# A minibinder against a mycobacterial SnoaL-like protein

The target was a SnoaL-like domain-containing protein from Mycobacterium, possibly a single domain of it.

Target sequence: MGRLPVPLPGPVRKAINAVNAGDTRSLLALFTPNTGYVKDWGRKFRGSEAIRSWSNREFIGRHVKLQVATFYLTDEGDTVVIAEVGGFGFKSPCAFTFHVDGELLTNMRTCRY

The starting minibinder had 63 residues: MIKQLTVRKPDKRIIRFIAEMFYGIIRRMAYRSKRNLSKEEIFEEAEQQAVVVYILIKLAEAQ

Predicted starting complex, target first:
């Protein structure tokens, strides 16, 4: 009973909030300039324009909503978030892996939903 | 203010064991999706699925 809650790292929380708000600009701003990327089933989308195009097609543009169930941290700077991914009619549990560097993300790995 | 529970990082050996059960399924899904994933990439996806399954079971056990 004495455990303190561990908050989500700031950039991860901001990314989830941006997705849930449909705020593409805020999501893109969290990635490291020029080097940040999204990995989606073996495909990397590096840089703001590639990430924007992917997100409009596969992520925010599909109006996904993330309901975080739990998360854990690694010593290597990863945050693994387990979330229900919802939208048009159903929810699917997924893991999202964020690599955090300071207040930015170097990458985000998505799941199939 | 919603409290978010964290969990302990899963034992990597357990996750790897479960991921081996998903490897063939993920490989088949990648083929059907016309994605050319390397063996390493398929295993990474299988591990991510293993994490989801393992954590959801642990959360259910805690209720």
């Amino acid at each position: 009973m004495g455990r303190l809650p561990v908050p989500l790292p700031g950039p991860v929380r901001k990314a989830i909030n941006a997705v849930n708000a449909g705020d593409t600009r805020s999501l893109l701003a969290l990635f490291t300039p020029n080097t940040g990327y999204v990995k989606d089933w073996g495909r990397k989308f590096r840089g703001s324009e590639a990430i924007r195009s992917w997100s409009n097609r596969e992520f925010i543009g599909r109006h996904v909503k993330l309901q975080v169930a739990t998360f854990y941290l690694t010593d290597e700077g990863d945050t693994v978030v387990i979330a229900e991914v919802g939208g048009f009619g159903f929810k699917s549990p997924c893991a999202f892996t964020f690599h955090v560097d300071g207040e930015l993300l170097t990458n985000m790995r998505t799941c199939r939903y | 203010m919603i409290k978010q529970l964290t969990v302990r990082k899963p034992d990597k050996r357990i996750i790897r064991f479960i991921a081996e059960m998903f490897y063939g399924i993920i490989r088949r899904m990648a083929y059907r999706s016309k994605r050319n994933l390397s063996k390493e990439e398929i295993f990474e996806e299988a591990e991510q699925q293993a994490v989801v399954v393992y954590i959801l079971i642990k959360l259910a056990e805690a209720q």

The site spanned the target's N-terminal loop, a sheet surface including T70 to Y72, A95 and R109, and a loop bearing W41. The binder met it with an extended N-terminal segment, two helices and the loop between them.

Every effect described here was judged from a computer-predicted structure of the complex, and nothing was measured. Each design added two mutations to the parent sequence, the best so far, and was discarded unless it improved on it. Residues belong to the binder unless assigned to the target.

## Helix 2 and the N-terminal segment

Q48->I with V52->K made a far poorer predicted binder. In helix 2, Q48 had hydrogen-bonded to the target's A95 backbone and R109, while V52 lay against target P93, C94 and A95. The mutant could not be placed reliably. Isoleucine cannot make those bonds, and lysine probably suited the nonpolar patch badly.

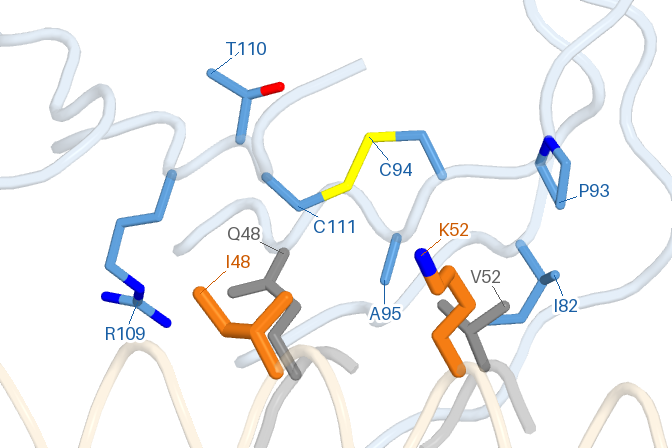
Q48->I and V52->K near target P93, A95 and R109, with old side chains gray, new ones orange and target residues blue. The close-ups each come from a single predicted structure, whose polar contacts are dashed; the description keeps to bonds found in a majority of the models.

With T6->Q and K9->A in the N-terminal segment, predicted affinity rose, and this became the parent sequence. Q6 kept contact with target F71 and A9 with target Y72, though contacts with target V6 and T74 went. L5 gained a backbone hydrogen bond to target F71, and K12 a salt bridge to target E76, suggesting that the segment sat better along the sheet.

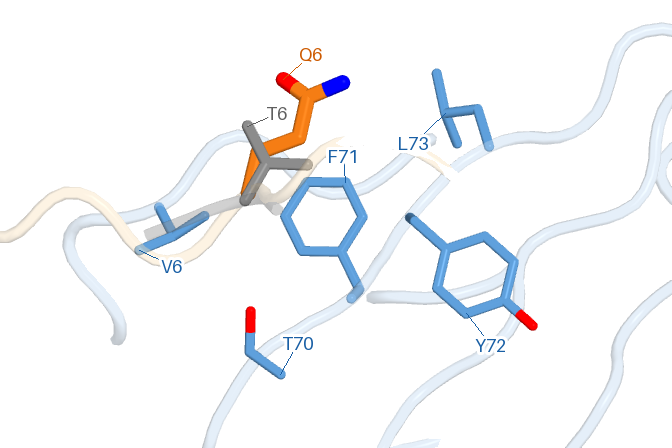
T6->Q beside target V6, F71 and Y72.

E44->K and E45->L reduced predicted binding. These helix 2 glutamates had formed salt bridges, E44 with target K39 and R109, and E45 with target R109. K44 found no lasting partner, while L45 touched target W41 and C111. Nonpolar contact apparently did not replace the charge pairing.

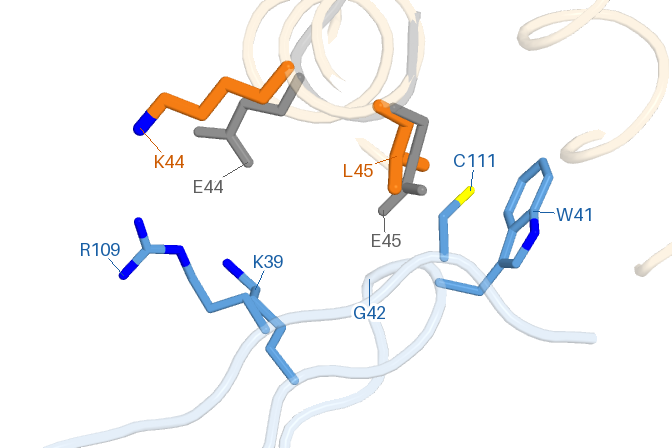
E44->K and E45->L near target K39, W41 and R109.

Predicted affinity fell sharply with A9->I and Q48->W, and no trustworthy binding mode emerged. A9 had touched target Y72, and Q48 had hydrogen-bonded to the target's A95 backbone and T97. An indole may be too bulky for that polar spot, though I9 could have contributed.

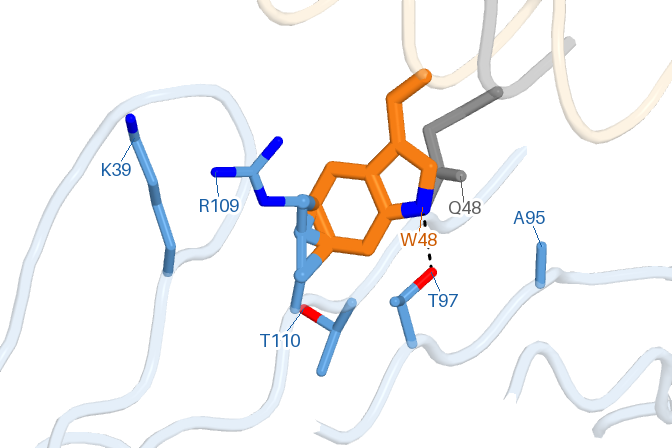
Q48->W near target A95, T97 and R109.

## Around the target's W41

I2->N with R35->I gave a better predicted binder and the next parent sequence. Position 2 went from grazing target P5 to having no consistent contact. In the loop between the helices, R35 had touched target W41 but sat near the like charge of target R43. I35 kept the tryptophan contact, plausibly without the repulsion, and A30 also met that ring.

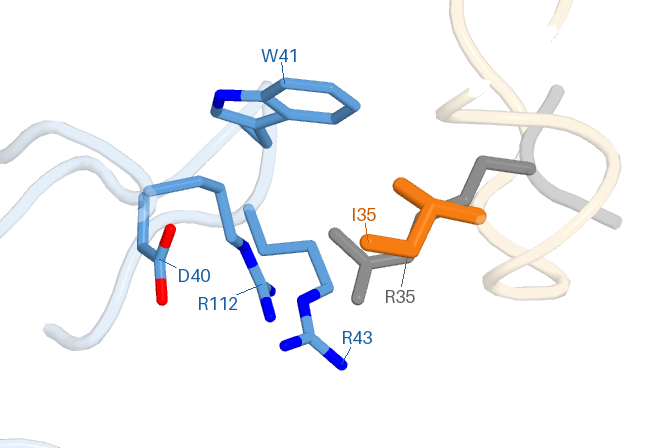
R35->I near target W41, R43 and R112.

Predicted binding improved again with M29->R and I35->L, and both were carried forward. In helix 1, R29 lay against target W41 as methionine had, and arginine can interact favorably with aromatic rings. L35 reached target R43 as well as W41, perhaps fitting the space better, and E44 regained a salt bridge to target R109 lost in the previous design.

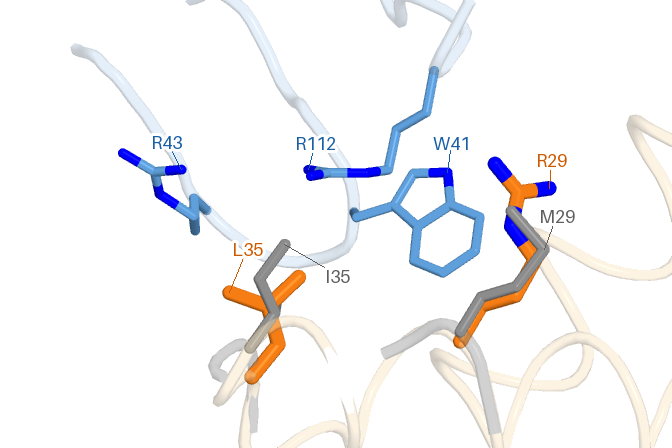
M29->R and I35->L around target W41 and R43.

## Along the target's sheet

L5->M and R8->Y lowered predicted affinity. M5 kept the hydrogen bond to target T70 but lost the backbone pairing with target F71. Y8 bonded to the backbone of target M1, which R8 had only brushed, but this seemingly did not compensate.

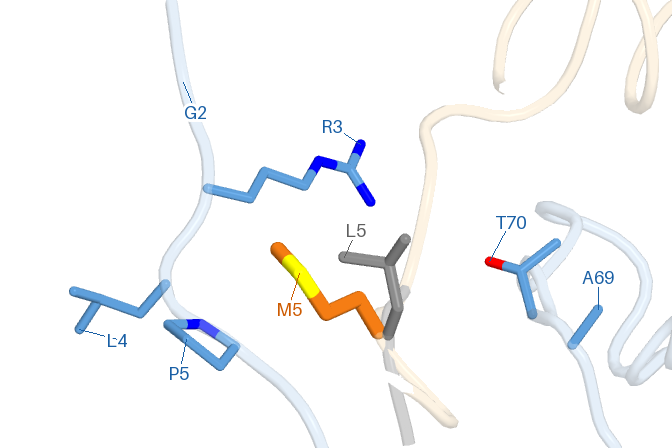
L5->M near target L4, P5 and T70.

The design carrying Q48->E and L56->N was a poorer predicted binder. E48 formed a salt bridge with target R109, but its hydrogen bonds to target A95 and T97 disappeared, as did the salt bridge from E45. Unlike glutamine, glutamate cannot donate a hydrogen bond. Farther along helix 2, N56 only skimmed target P93, which leucine had covered.

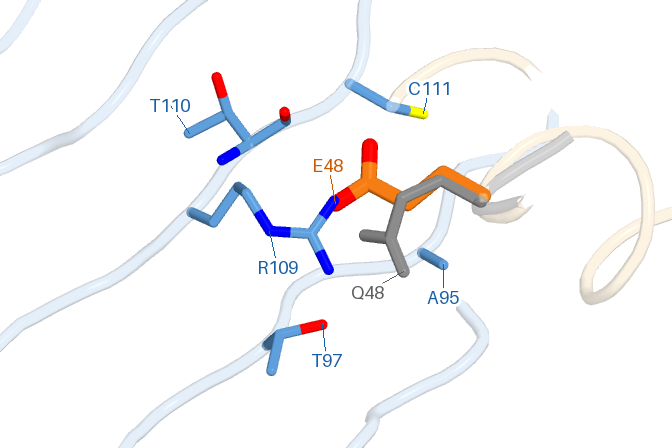
Q48->E near target A95, T97 and R109.

Predicted binding was reduced by V7->I with E44->T. I7 still paired with the backbone of target F71 and touched target Y72, but neither it nor L59 now contacted target T70. Short, neutral T44 gave up the salt bridges to target K39 and R109. Either loss could account for the result.

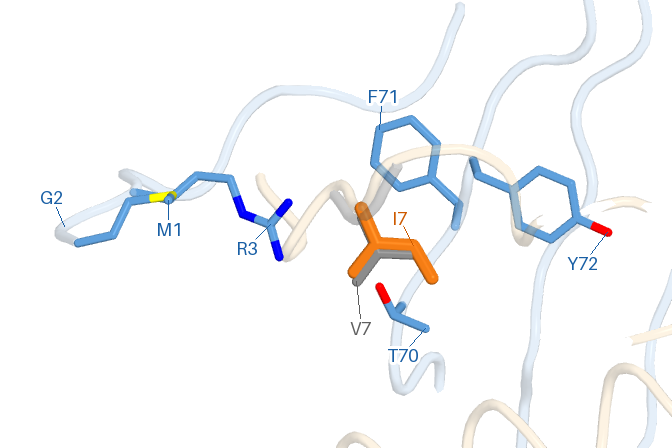
V7->I beside target T70, F71 and Y72.

N2->I with V52->K caused a large fall in predicted affinity. N2, which in the parent sequence rested on target R13, became an isoleucine grazing target P5, and Q4 lost its backbone bond to target V6. K52 still touched target P93 and C94 but no longer A95. Both designs containing K52 fared very badly, suggesting that this patch disfavors a long, charged side chain.

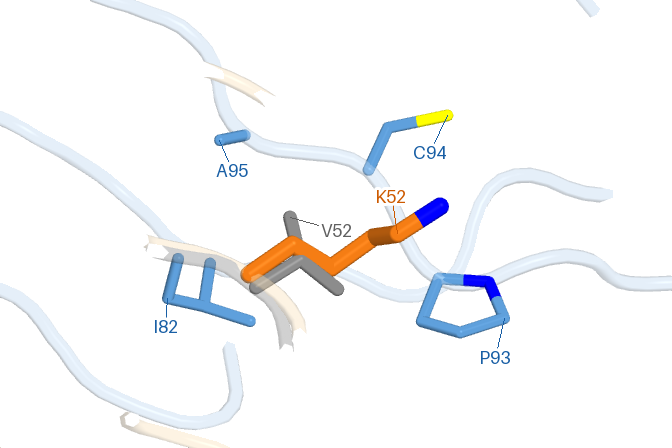
V52->K against target P93, C94 and A95.

Q4->L and E41->T produced a poorer predicted binder. L4 retained contacts with target L8, V68 and F71 but lost the backbone bond to target V6, so a more hydrophobic side chain may have shifted the main chain. In helix 2, T41 made only slight contact with target G42, and E44 lost its salt bridge to target R109.

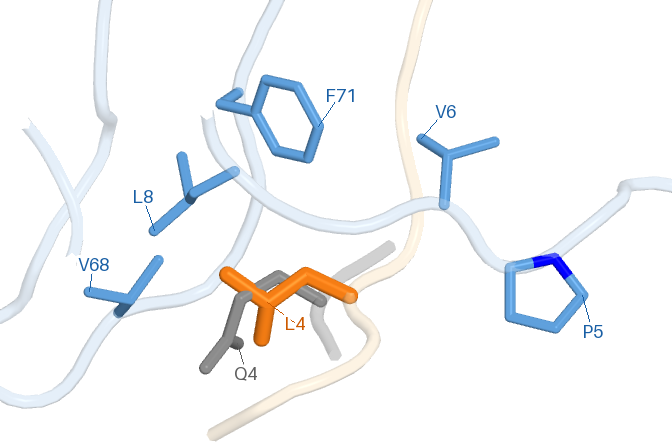
Q4->L among target V6, L8, V68 and F71.

## The target's W41 loop and N-terminal loop

With L37->A and K58->Y, predicted binding was greatly reduced. Y58 in helix 2 merely brushed target M1, where lysine had had no regular partner. A37 in the connecting loop still touched target W41, but R29 lost contact with that ring and E45 lost its hydrogen bond to it. The larger leucine may have held this cluster together.

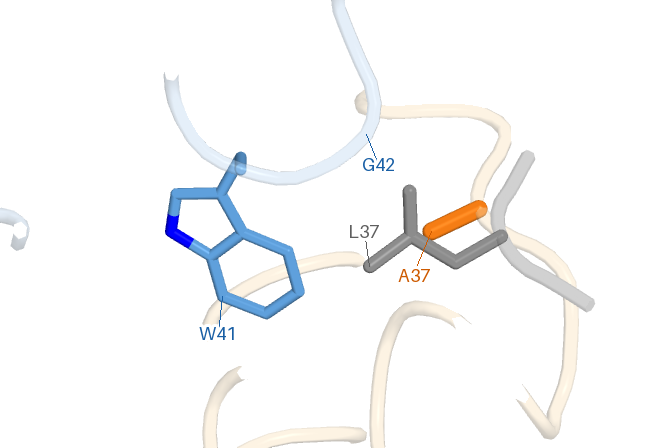
L37->A beside target W41 and G42.

L35->I with E45->R yielded a much poorer predicted binder. R45 bonded to the backbone of target T110 and R112, but the salt bridge to target R109 and the hydrogen bond to target W41 were gone. I35 lost target R43, and R29 left the tryptophan. Since I35 had appeared in an earlier improved design, the charge reversal seemed the likelier cause.

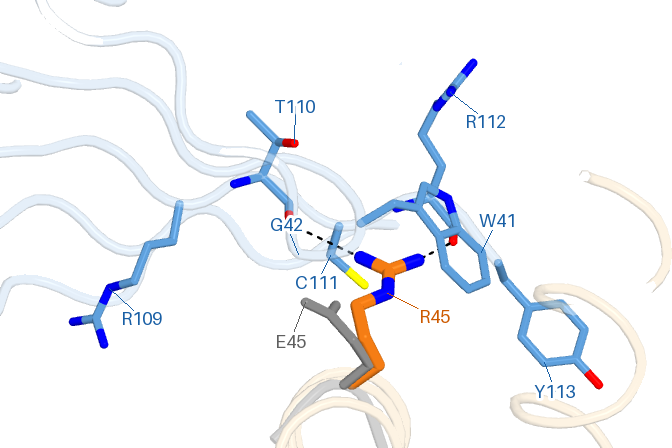
E45->R near target W41, R109, T110 and R112.

Predicted affinity fell steeply with Q6->E and L59->F. E6 kept its contacts and added a hydrogen bond to the backbone of target V6, while F59 in helix 2 touched target T70 as leucine had. However, K3 came away from target P5 and V6, and Q4 lost its backbone bond. The mutated residues' own contacts did not explain so large a drop.

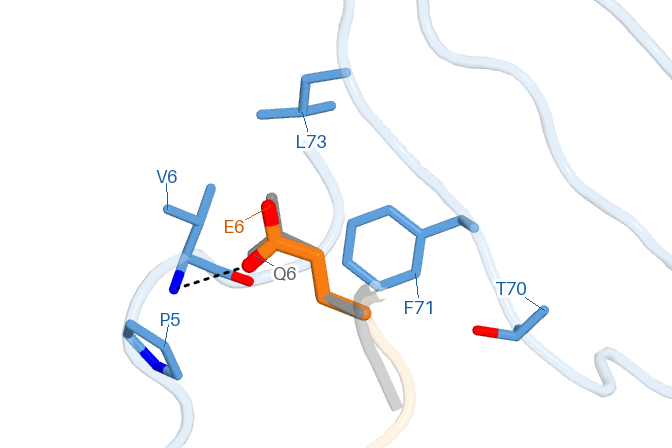
Q6->E near target P5, V6 and F71.

A9->L and E45->G strongly reduced predicted binding. L9 still met target Y72, but glycine, which lacks a side chain and tends to destabilize helices, lost the bonds to target W41 and R109. The binder shifted, bringing I26 and R29 against target Y113 and loosening the hold of K3 and Q4 on the target's N-terminal loop.

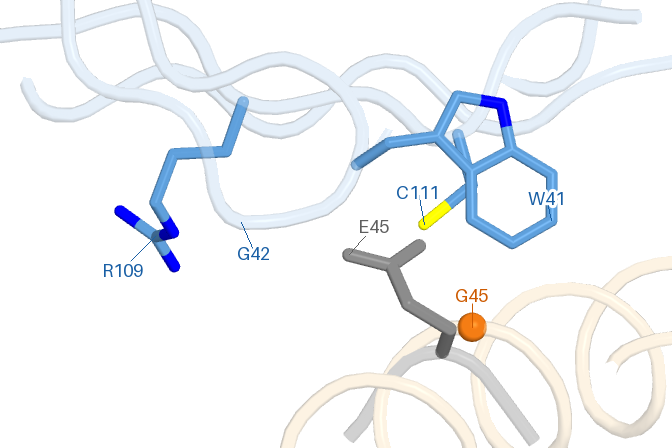
E45->G near target W41, R109 and C111.

The combination of K3->A and E45->D was a far poorer predicted binder. A3 touched target P5 and V6 but no longer P7. D45 kept the negative charge and the hydrogen bond to target W41, yet lost the salt bridge to target R109, probably because aspartate is one methylene shorter.

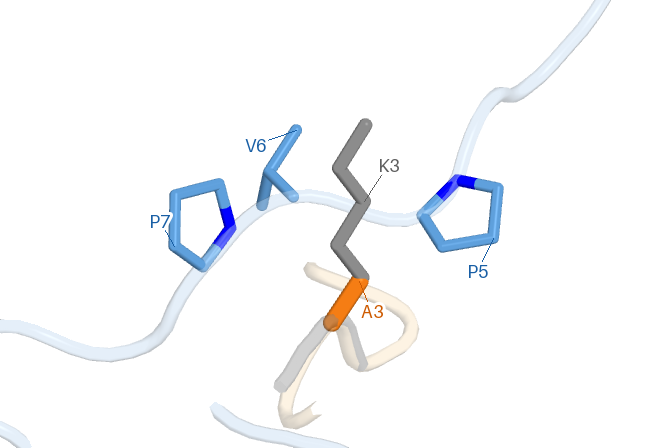
K3->A beside target P5, V6 and P7.

V7->F with R29->K lowered predicted affinity. K29 still lay against target W41. F7 kept contact with target T70 but lost target Y72 and the backbone pairing with target F71, while K3 and Q4 lost contacts with the target's N-terminal loop.

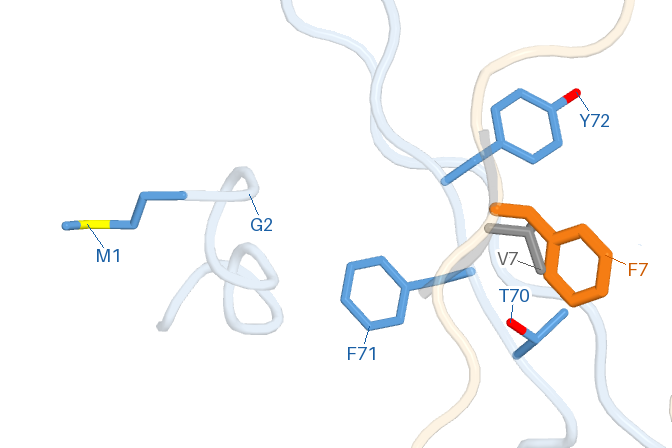
V7->F beside target T70, F71 and Y72.

Predicted binding was also reduced when V7->F came with V51->L. In helix 2, L51 touched target Y72 as valine had. F7 kept its backbone pairing this time but again lost target Y72, and the same K3 and Q4 contacts disappeared. The repetition suggested that the bulky ring displaced the N-terminal segment.

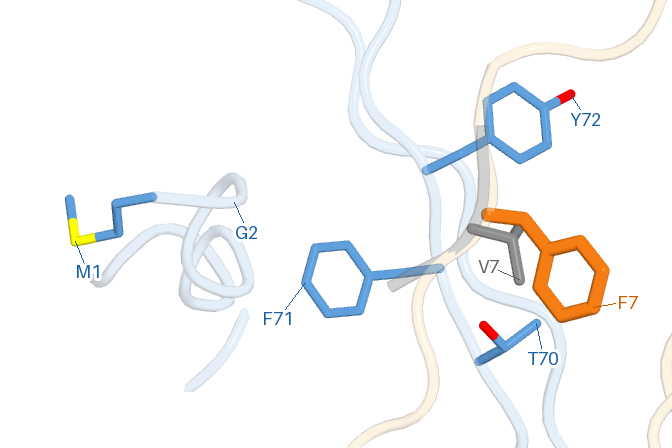
V7->F near target M1, T70 and Y72.

## The complex as a whole

The best design carried I2->N, T6->Q, K9->A, M29->R and R35->L. It was a far better predicted binder than the starting one, with a confidently modelled interface, although pairing the mutations left their individual contributions unresolved.

Final sequence: MNKQLQVRAPDKRIIRFIAEMFYGIIRRRAYRSKLNLSKEEIFEEAEQQAVVVYILIKLAEAQ

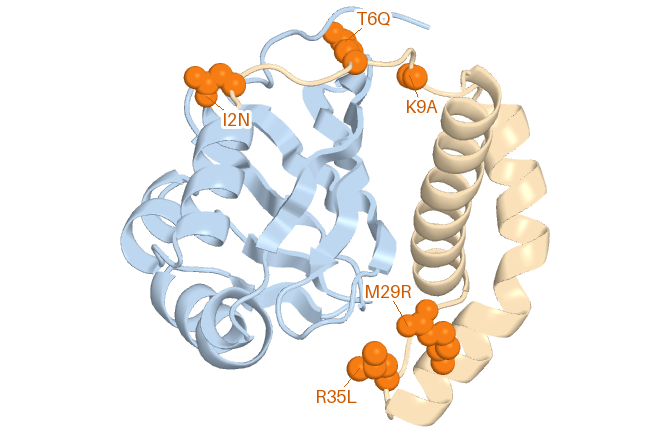
The final complex, with the target pale blue, the binder pale orange and side chains that differ from the start as orange spheres.

## What this target wants from a binder

The predictions favored an extended N-terminal segment whose backbone bonded to target V6 through Q4, and to target T70 and F71 through L5 and V7. Small side chains at 7 and 9 lay against target Y72, with K3 along target P5 to P7 and K12 paired with target E76. Designs with larger residues at 7 or 9 all fared worse.

Around target W41, they favored a shell of I26, R29, A30, L35 and L37, with a neutral, hydrophobic residue at 35 and a full-sized leucine at 37.

On helix 2, they favored glutamates at 44 and 45, long enough to reach target K39 and R109, and glutamine at 48 to bond with target A95 and T97. Nonpolar V51, V52, I55, L56 and L59 covered the neighboring sheet. The changes to avoid, on these predictions, were removing, reversing or shortening those acidic side chains, replacing Q48, putting lysine at 52, and disturbing the N-terminal backbone pairing.